# Mutations in a minibinder against a Bacteroidaceae thioredoxin

Target, thioredoxin from Bacteroidaceae: MKKTITCILLTAGLTGYLSAQTPVQDKSDKNSGKVIRMDKQMFLDNIFDYTSGSTNWKYKGEKPAVIDFYATWCGPCRMVAPLLKSLAKEYKDRIAFYKVDTDKQKELSAVMGIQSLPTIIFIPKTGQPQIIIGAANKATFRKAIEEVLLKE

Starting minibinder: ELRNIFGFSDEELKFAEKFPKSVLERIEQYAKILKELAKKVDEKEAKKVLEDLRKLLSKYGDAGNAFLFMMFIKYQQMAQKAKKKRKKKQ

Predicted structure:
Amino acid sequence: MKKTITCILLTAGLTGYLSAQTPVQDKSDKNSGKVIRMDKQMFLDNIFDYTSGSTNWKYKGEKPAVIDFYATWCGPCRMVAPLLKSLAKEYKDRIAFYKVDTDKQKELSAVMGIQSLPTIIFIPKTGQPQIIIGAANKATFRKAIEEVLLKE
Amino acid sequence: ELRNIFGFSDEELKFAEKFPKSVLERIEQYAKILKELAKKVDEKEAKKVLEDLRKLLSKYGDAGNAFLFMMFIKYQQMAQKAKKKRKKKQ
């Protein structure tokens, strides 16, 4: 908190309380080990700001990420969800797991080129994301995590 | 039409509705060029086309920038398919 306050610069003569409020962000990893529901703004803030005008993919997060694009009517998606929930616990503190409801996040899904469900995106700290489309078993997802996200 | 050139879904085409018709025509011409460059896997020329497209779309703020990224993703998908087909044949 002190470092965050110190970094806030106001040009209006020390009336610095106008923008001192930050949104309540959970600084702890209490969301570690869970698959977190992601909306557009969370994606822009934590993954990649596709509204920036950049087409150079540069992942913003500190940990590799897995994003499950799904829909509630999608049978294969429901088969994958518990596998990813289990993997989120297994990789607690090392990998961030997210899920995106494509019916609620149509812009994000369209911009990311999601055409089939489920689509699971594996985002390394550096380099290009990799994807798995469709249902797969837990061992397949673990292999992708180990080889794409953790091999460095 | 972008649907025929790039395989845009109805949801993706809704984002294009924000642009004037003259801008959409320019976007369609760039899409045709990007499609051909993806088949050739000509990433150097594709970067130049995407930069021109970025300049055009940046005038429309966040919506333009989001559309630019969507077109980039479509290009990448087509280029990856082209790379796979080349490796199988060769």

All structures and binding outcomes here were predicted by computation, and none was measured in an experiment.

## 1. F72V

The first mutation, F72V in binder helix 5, raised predicted affinity over the starting design. Valine kept the phenylalanine's contact with target loop residue T55, although binder F69 lost touch with target W57. A compact, branched side chain may have suited the small threonine better than an aromatic ring did. This mutant became the reference, the design on which further mutations were built.

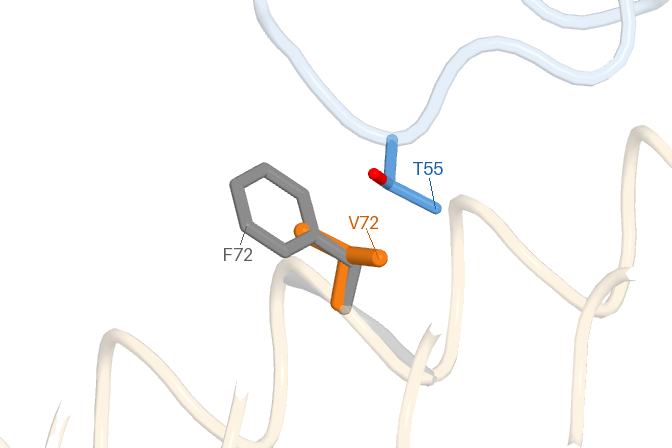
F72V beside target T55, with the old side chain in gray, the new one in orange and target residues in blue. Each close-up shows one of several predicted models, with close polar atoms joined by dashes; the text follows the consensus of the predictions, so the two can differ.

## 2. E11A and N65L

With E11A and N65L, the binder was far less likely to bind, by the model. Binder E11, in helix 2, had only grazed target K106, whereas N65, in helix 5, had hydrogen-bonded to the backbone of target T51 and lain against T51 and G53. The mutant could not be placed reliably. Leucine has no polar group to supply that bond, a plausible cause, though E11A may have contributed. Both mutations were discarded.

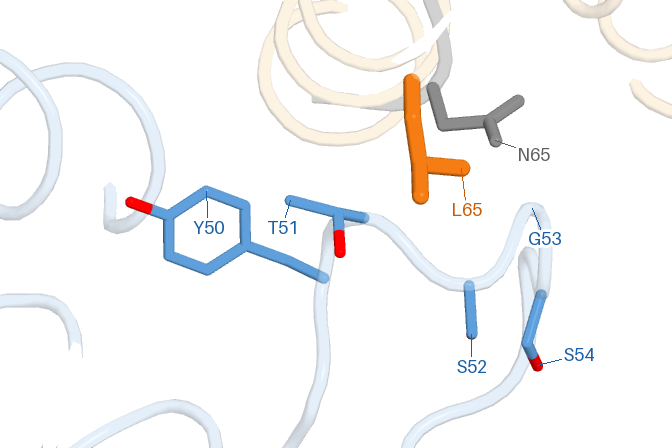
N65L, overlaid on the reference pose, near target Y50, T51 and G53.

## 3. A66T and M70F

Predicted binding was much weaker after A66T and M70F, both in helix 5. Binder A66 had rested against target Y50, and M70 against the helical target residues A110 and V111. No dependable complex emerged for the mutant. Adding a branch at one position and a rigid ring at the other may have crowded the interface. The reference stood.

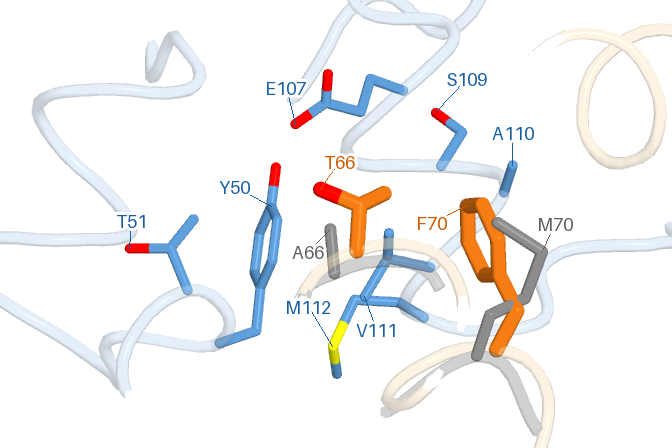
A66T and M70F, overlaid on the reference pose, near target Y50, A110 and V111.

## 4. F69Y

The predicted effect of F69Y was positive. Like phenylalanine, the tyrosine on helix 5 nestled among target F48, Y50, T55 and V111, and elsewhere binder F15 gained contact with target K106. The ring preserved the fit to this largely aromatic and aliphatic patch. Its hydroxyl may have suited the polar loop nearby, but no new hydrogen bond appeared to explain the gain. Y69 joined V72 in the reference.

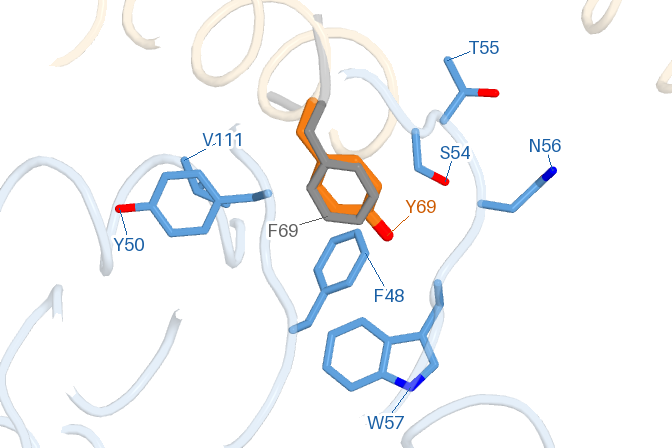
F69Y among target F48, Y50, T55, W57 and V111.

## 5. F15M and A66S

Combining F15M with A66S left predicted affinity about the same. On helix 2, binder F15 had touched target K106, E107 and A110; methionine kept E107 but exchanged the others for V111. Serine at binder position 66 met target Y50 as alanine had. Either both changes were nearly neutral or their effects offset each other, and neither was adopted from this mutant.

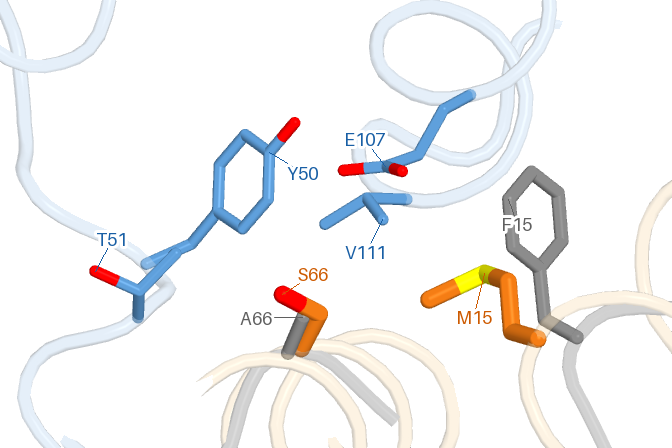
F15M and A66S near target Y50, T51, E107 and V111, with the old binder overlaid on the new pose.

## 6. E12Q and F15M

The mutant carrying E12Q and F15M, both in helix 2, was superior by the score. Binder M15 again lay against target E107 and V111. Q12 retained the glutamate's contact with target A110 and added a hydrogen bond to its backbone. An amide can donate to a backbone carbonyl, which a charged carboxylate cannot. That bond may have helped, though neither mutation was tested alone. Both entered the reference.

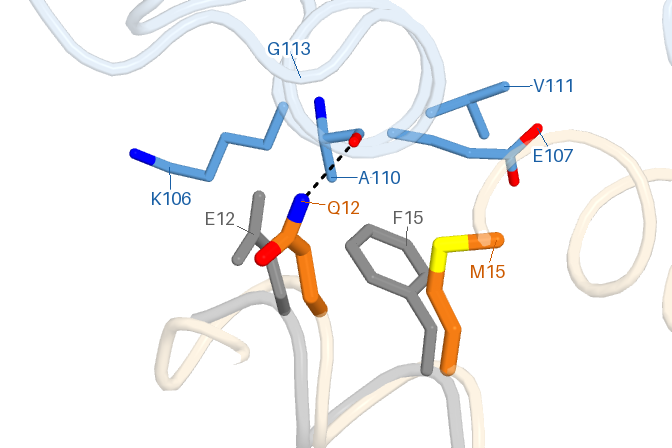
E12Q and F15M facing target K106, E107, A110 and V111.

## 7. R54S and A66I

R54S together with A66I lowered predicted affinity. Binder position 54, in helix 4, only brushed target G53 with either side chain. Isoleucine at 66 reached beyond target Y50 to T51 and E107, and binder L68 picked up target G53. However, binder M15 parted from target E107 and V111, and binder D62 from target T51. The bulkier isoleucine may have displaced its neighbors from the target surface. The pair was dropped.

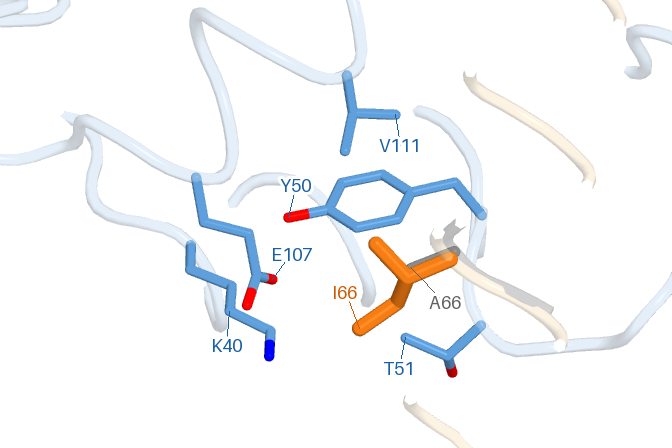
A66I near target Y50, T51, E107 and V111.

## 8. I33E and D52K

The predicted effect of I33E and D52K was neutral. These binder positions, in helices 3 and 4, had no lasting contact with the target before or after, which probably explained the tolerance of such different chemistry. Binder E11 lost its contact with target K106 at no evident net cost. The reference was unchanged.

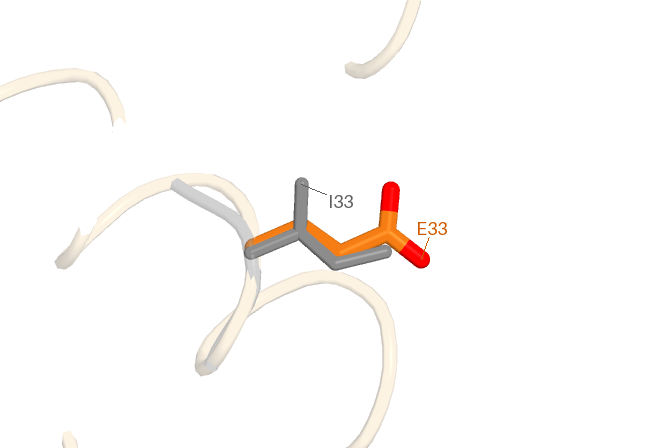
I33E, with no target residue close enough to be drawn.

## 9. Y69F and I73N

A mutant with Y69F and I73N, both in helix 5, was inferior by the score. Binder F69 still met target F48, Y50 and V111, but not T55. Binder I73 had leaned on target M112, whereas asparagine only skimmed V111, and binder M70 lost target A110. Undoing the favorable tyrosine and putting an amide beside a hydrophobic surface could each have cost something. Y69 and I73 stayed.

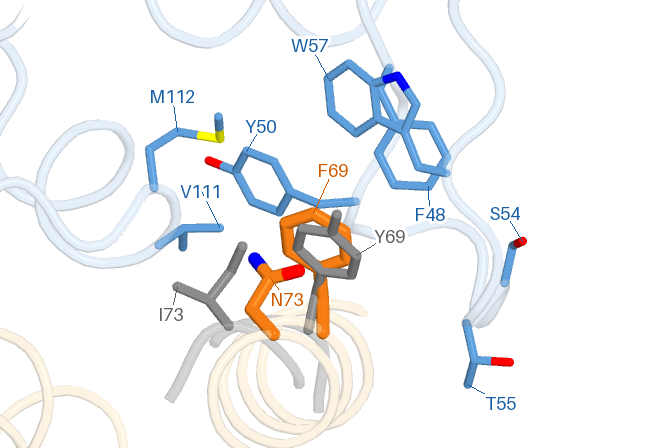
Y69F and I73N near target F48, Y50, T55, V111 and M112.

## 10. N65T and V72A

N65T with V72A made predicted binding far weaker. Yet binder T65 kept the backbone hydrogen bond to target T51 and the contacts with T51 and G53, while A72 still touched target T55. Binder Q76 even gained hydrogen bonds to target N56 and the T55 backbone, and binder L68 reached target G53.

Across the interface, binder E11 lost target K106 and binder M70 lost target A110. The shorter side chains may have shifted the binder toward the loop and away from the target helix, but the contacts hardly accounted for so large a decline. Neither mutation was kept.

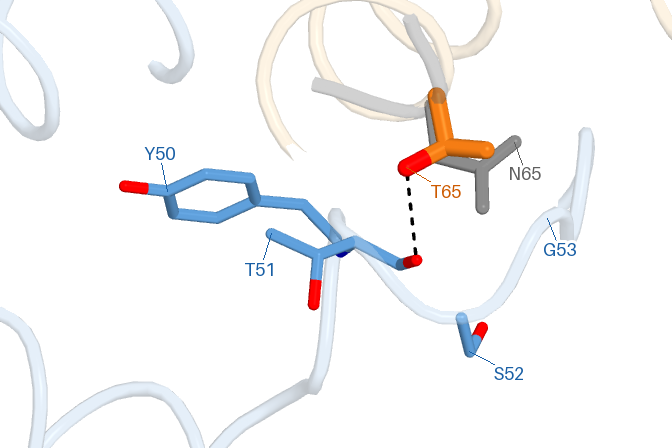
N65T beside target Y50, T51, S52 and G53.

## 11. K84E

After K84E, the binder was about as likely to bind, by the model. Binder K84, late in helix 5, had no persistent target partner, and glutamate made only glancing contact with target T6. Charge seemed to matter little this far from the main site, and the reference retained lysine.

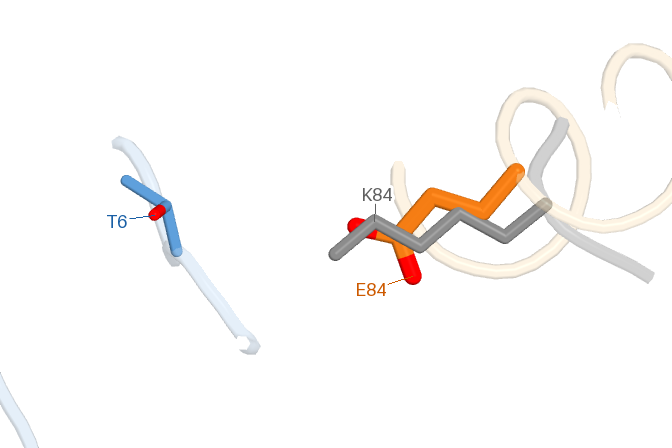
K84E near target T6, with the old binder overlaid on the new pose.

## 12. F6M and Q29K

Predicted affinity was higher with F6M and Q29K. Neither binder position, in helix 1 or helix 3, engaged the target consistently before or after, so the contacts offered no explanation. An indirect effect on the binder's fold was possible. Both mutations were carried into the reference.

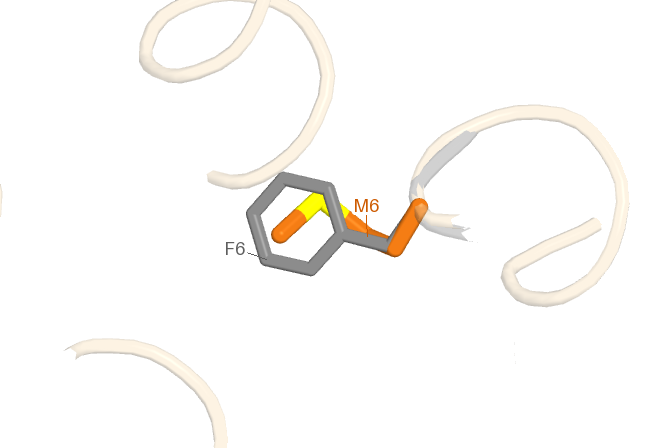
F6M, with no target residue near enough to appear.

## 13. V72Q and Q77V

The predicted effect of V72Q and Q77V was strongly negative. Binder Q72 remained against target T55 and formed hydrogen bonds to its backbone and side chain. Farther along helix 5, binder Q77 had hydrogen-bonded to the backbone of target G113; the shorter, nonpolar valine made no sustained contact. The new bonds apparently did not compensate for losing that anchor, giving up V72, or both. The mutant was set aside.

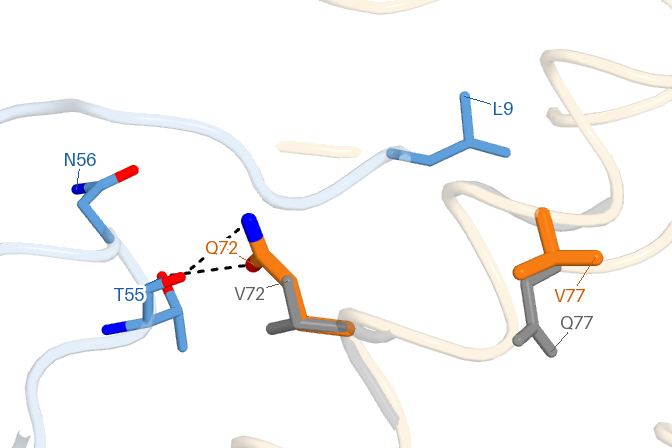
V72Q and Q77V with target L9, T55 and N56, the old binder overlaid on the new pose.

## 14. D62P and K85E

The D62P and K85E mutant was markedly inferior by the score. Binder D62, early in helix 5, had touched target T51, while K85 had no regular partner. The mutant's position on the target was too uncertain to interpret. Proline restricts the backbone and may have disturbed the end of the helix facing T51, although the charge reversal could not be excluded. The reference was retained.

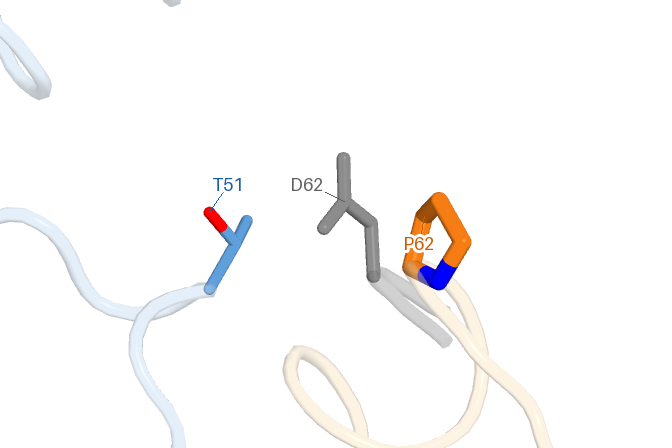
D62P, overlaid on the reference pose, beside target T51.

## 15. E11P and Q77N

E11P and Q77N left the binder much less likely to bind, by the model. Proline gave up binder E11's contact with target K106 and only grazed A110. Binder N77, a methylene shorter than glutamine, lost the bond to target G113. Binder M70 also left target A110, although binder R54 gained a hydrogen bond to the backbone of target G53. Insufficient reach at 77 and a distorted helix 2 were both plausible causes. Neither change was adopted.

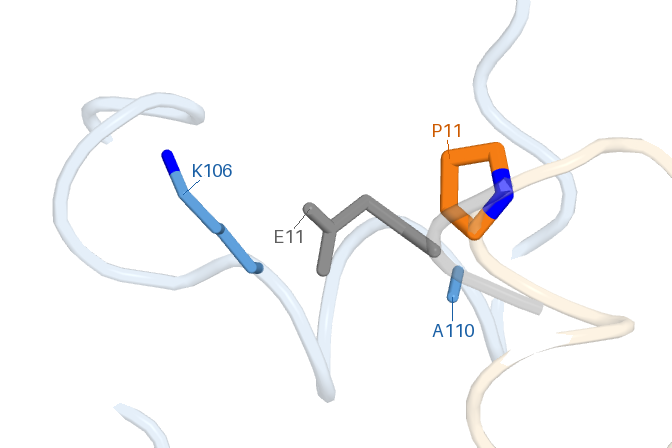
E11P near target K106 and A110.

## 16. L68S and Q77R

Predicted affinity fell steeply with L68S and Q77R. On helix 5, binder L68 had lain against target T55, which serine scarcely reached. Binder R77 hydrogen-bonded to the backbones of target M112 and G113 and rested on G113, and binder R54 met target T55. Meanwhile, binder M15 lost target E107 and binder M70 lost target A110. Removing leucine's hydrophobic surface, or accommodating the long arginine, may have unseated the binder despite the added bonding. The pair was rejected.

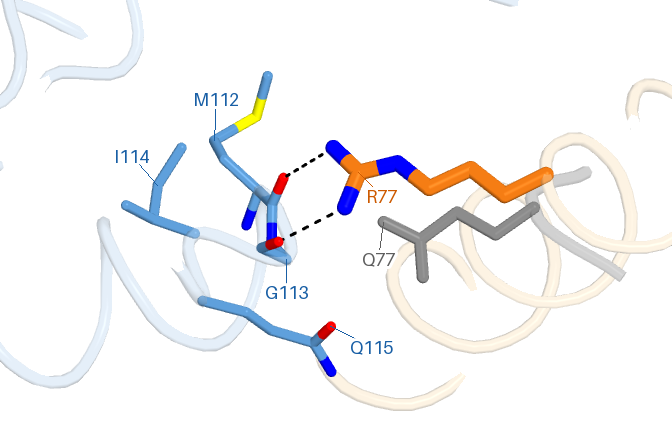
Q77R beside target M112, G113, I114 and Q115.

## 17. E11K

E11K alone weakened predicted binding. Binder K11 still touched target K106 and also reached A110, but binder Q77 lost its hydrogen bond to target G113. Placing a positive charge beside another lysine may have shifted the binder enough to break that bond. E11 remained.

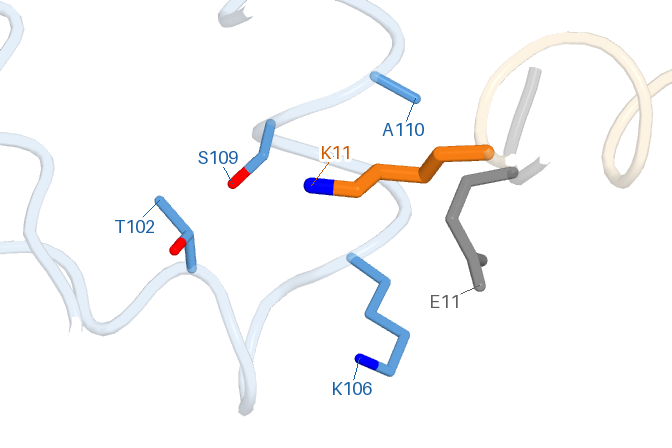
E11K near target T102, K106, S109 and A110.

## The best design and what the target favored

The best design was mutant 12, carrying F6M, E12Q, F15M, Q29K, F69Y and F72V. Its predicted binding was far stronger than that of the starting design, and its interface was modelled with confidence.

Final sequence: ELRNIMGFSDEQLKMAEKFPKSVLERIEKYAKILKELAKKVDEKEAKKVLEDLRKLLSKYGDAGNAFLYMMVIKYQQMAQKAKKKRKKKQ

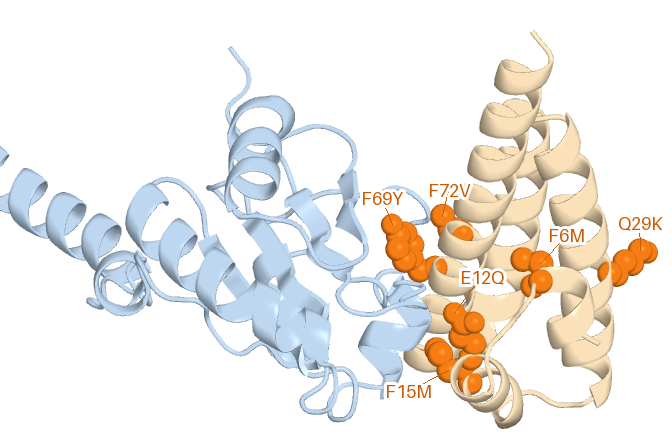
The final complex, with the target in pale blue, the binder in pale orange and side chains that differ from the start as orange spheres.

The predictions favored a binder that held both the target's F48–W57 loop and its K106–M112 helix. Binder helix 5 carried most of the interface. Single mutations supported tyrosine over phenylalanine at 69, against target F48, Y50, T55 and V111, and valine over phenylalanine at 72, against T55. Paired mutations suggested, less firmly, keeping a small alanine or serine at 66 beside target Y50, and hydrophobic L68, M70 and I73 against target T55, A110 and V111, and M112, respectively.

Around this core, the favored design used binder amides to bond with the target backbone: N65 to T51, Q12 to A110 and Q77 to G113. Binder D62 met target T51, flexible M15 lay against target E107 and V111, and glutamate was preferred to lysine at binder position 11, beside target K106.

The predictions argued against branched side chains at binder position 66, proline at 11 or 62, and the replacements tried for N65, V72 and Q77, although each was tested alongside another mutation. Added hydrogen bonds did not ensure stronger predicted binding, and several inferior mutants gained them while pulling binder M70 away from target A110. The model favored polar contacts that left the hydrophobic core seated on both parts of the target.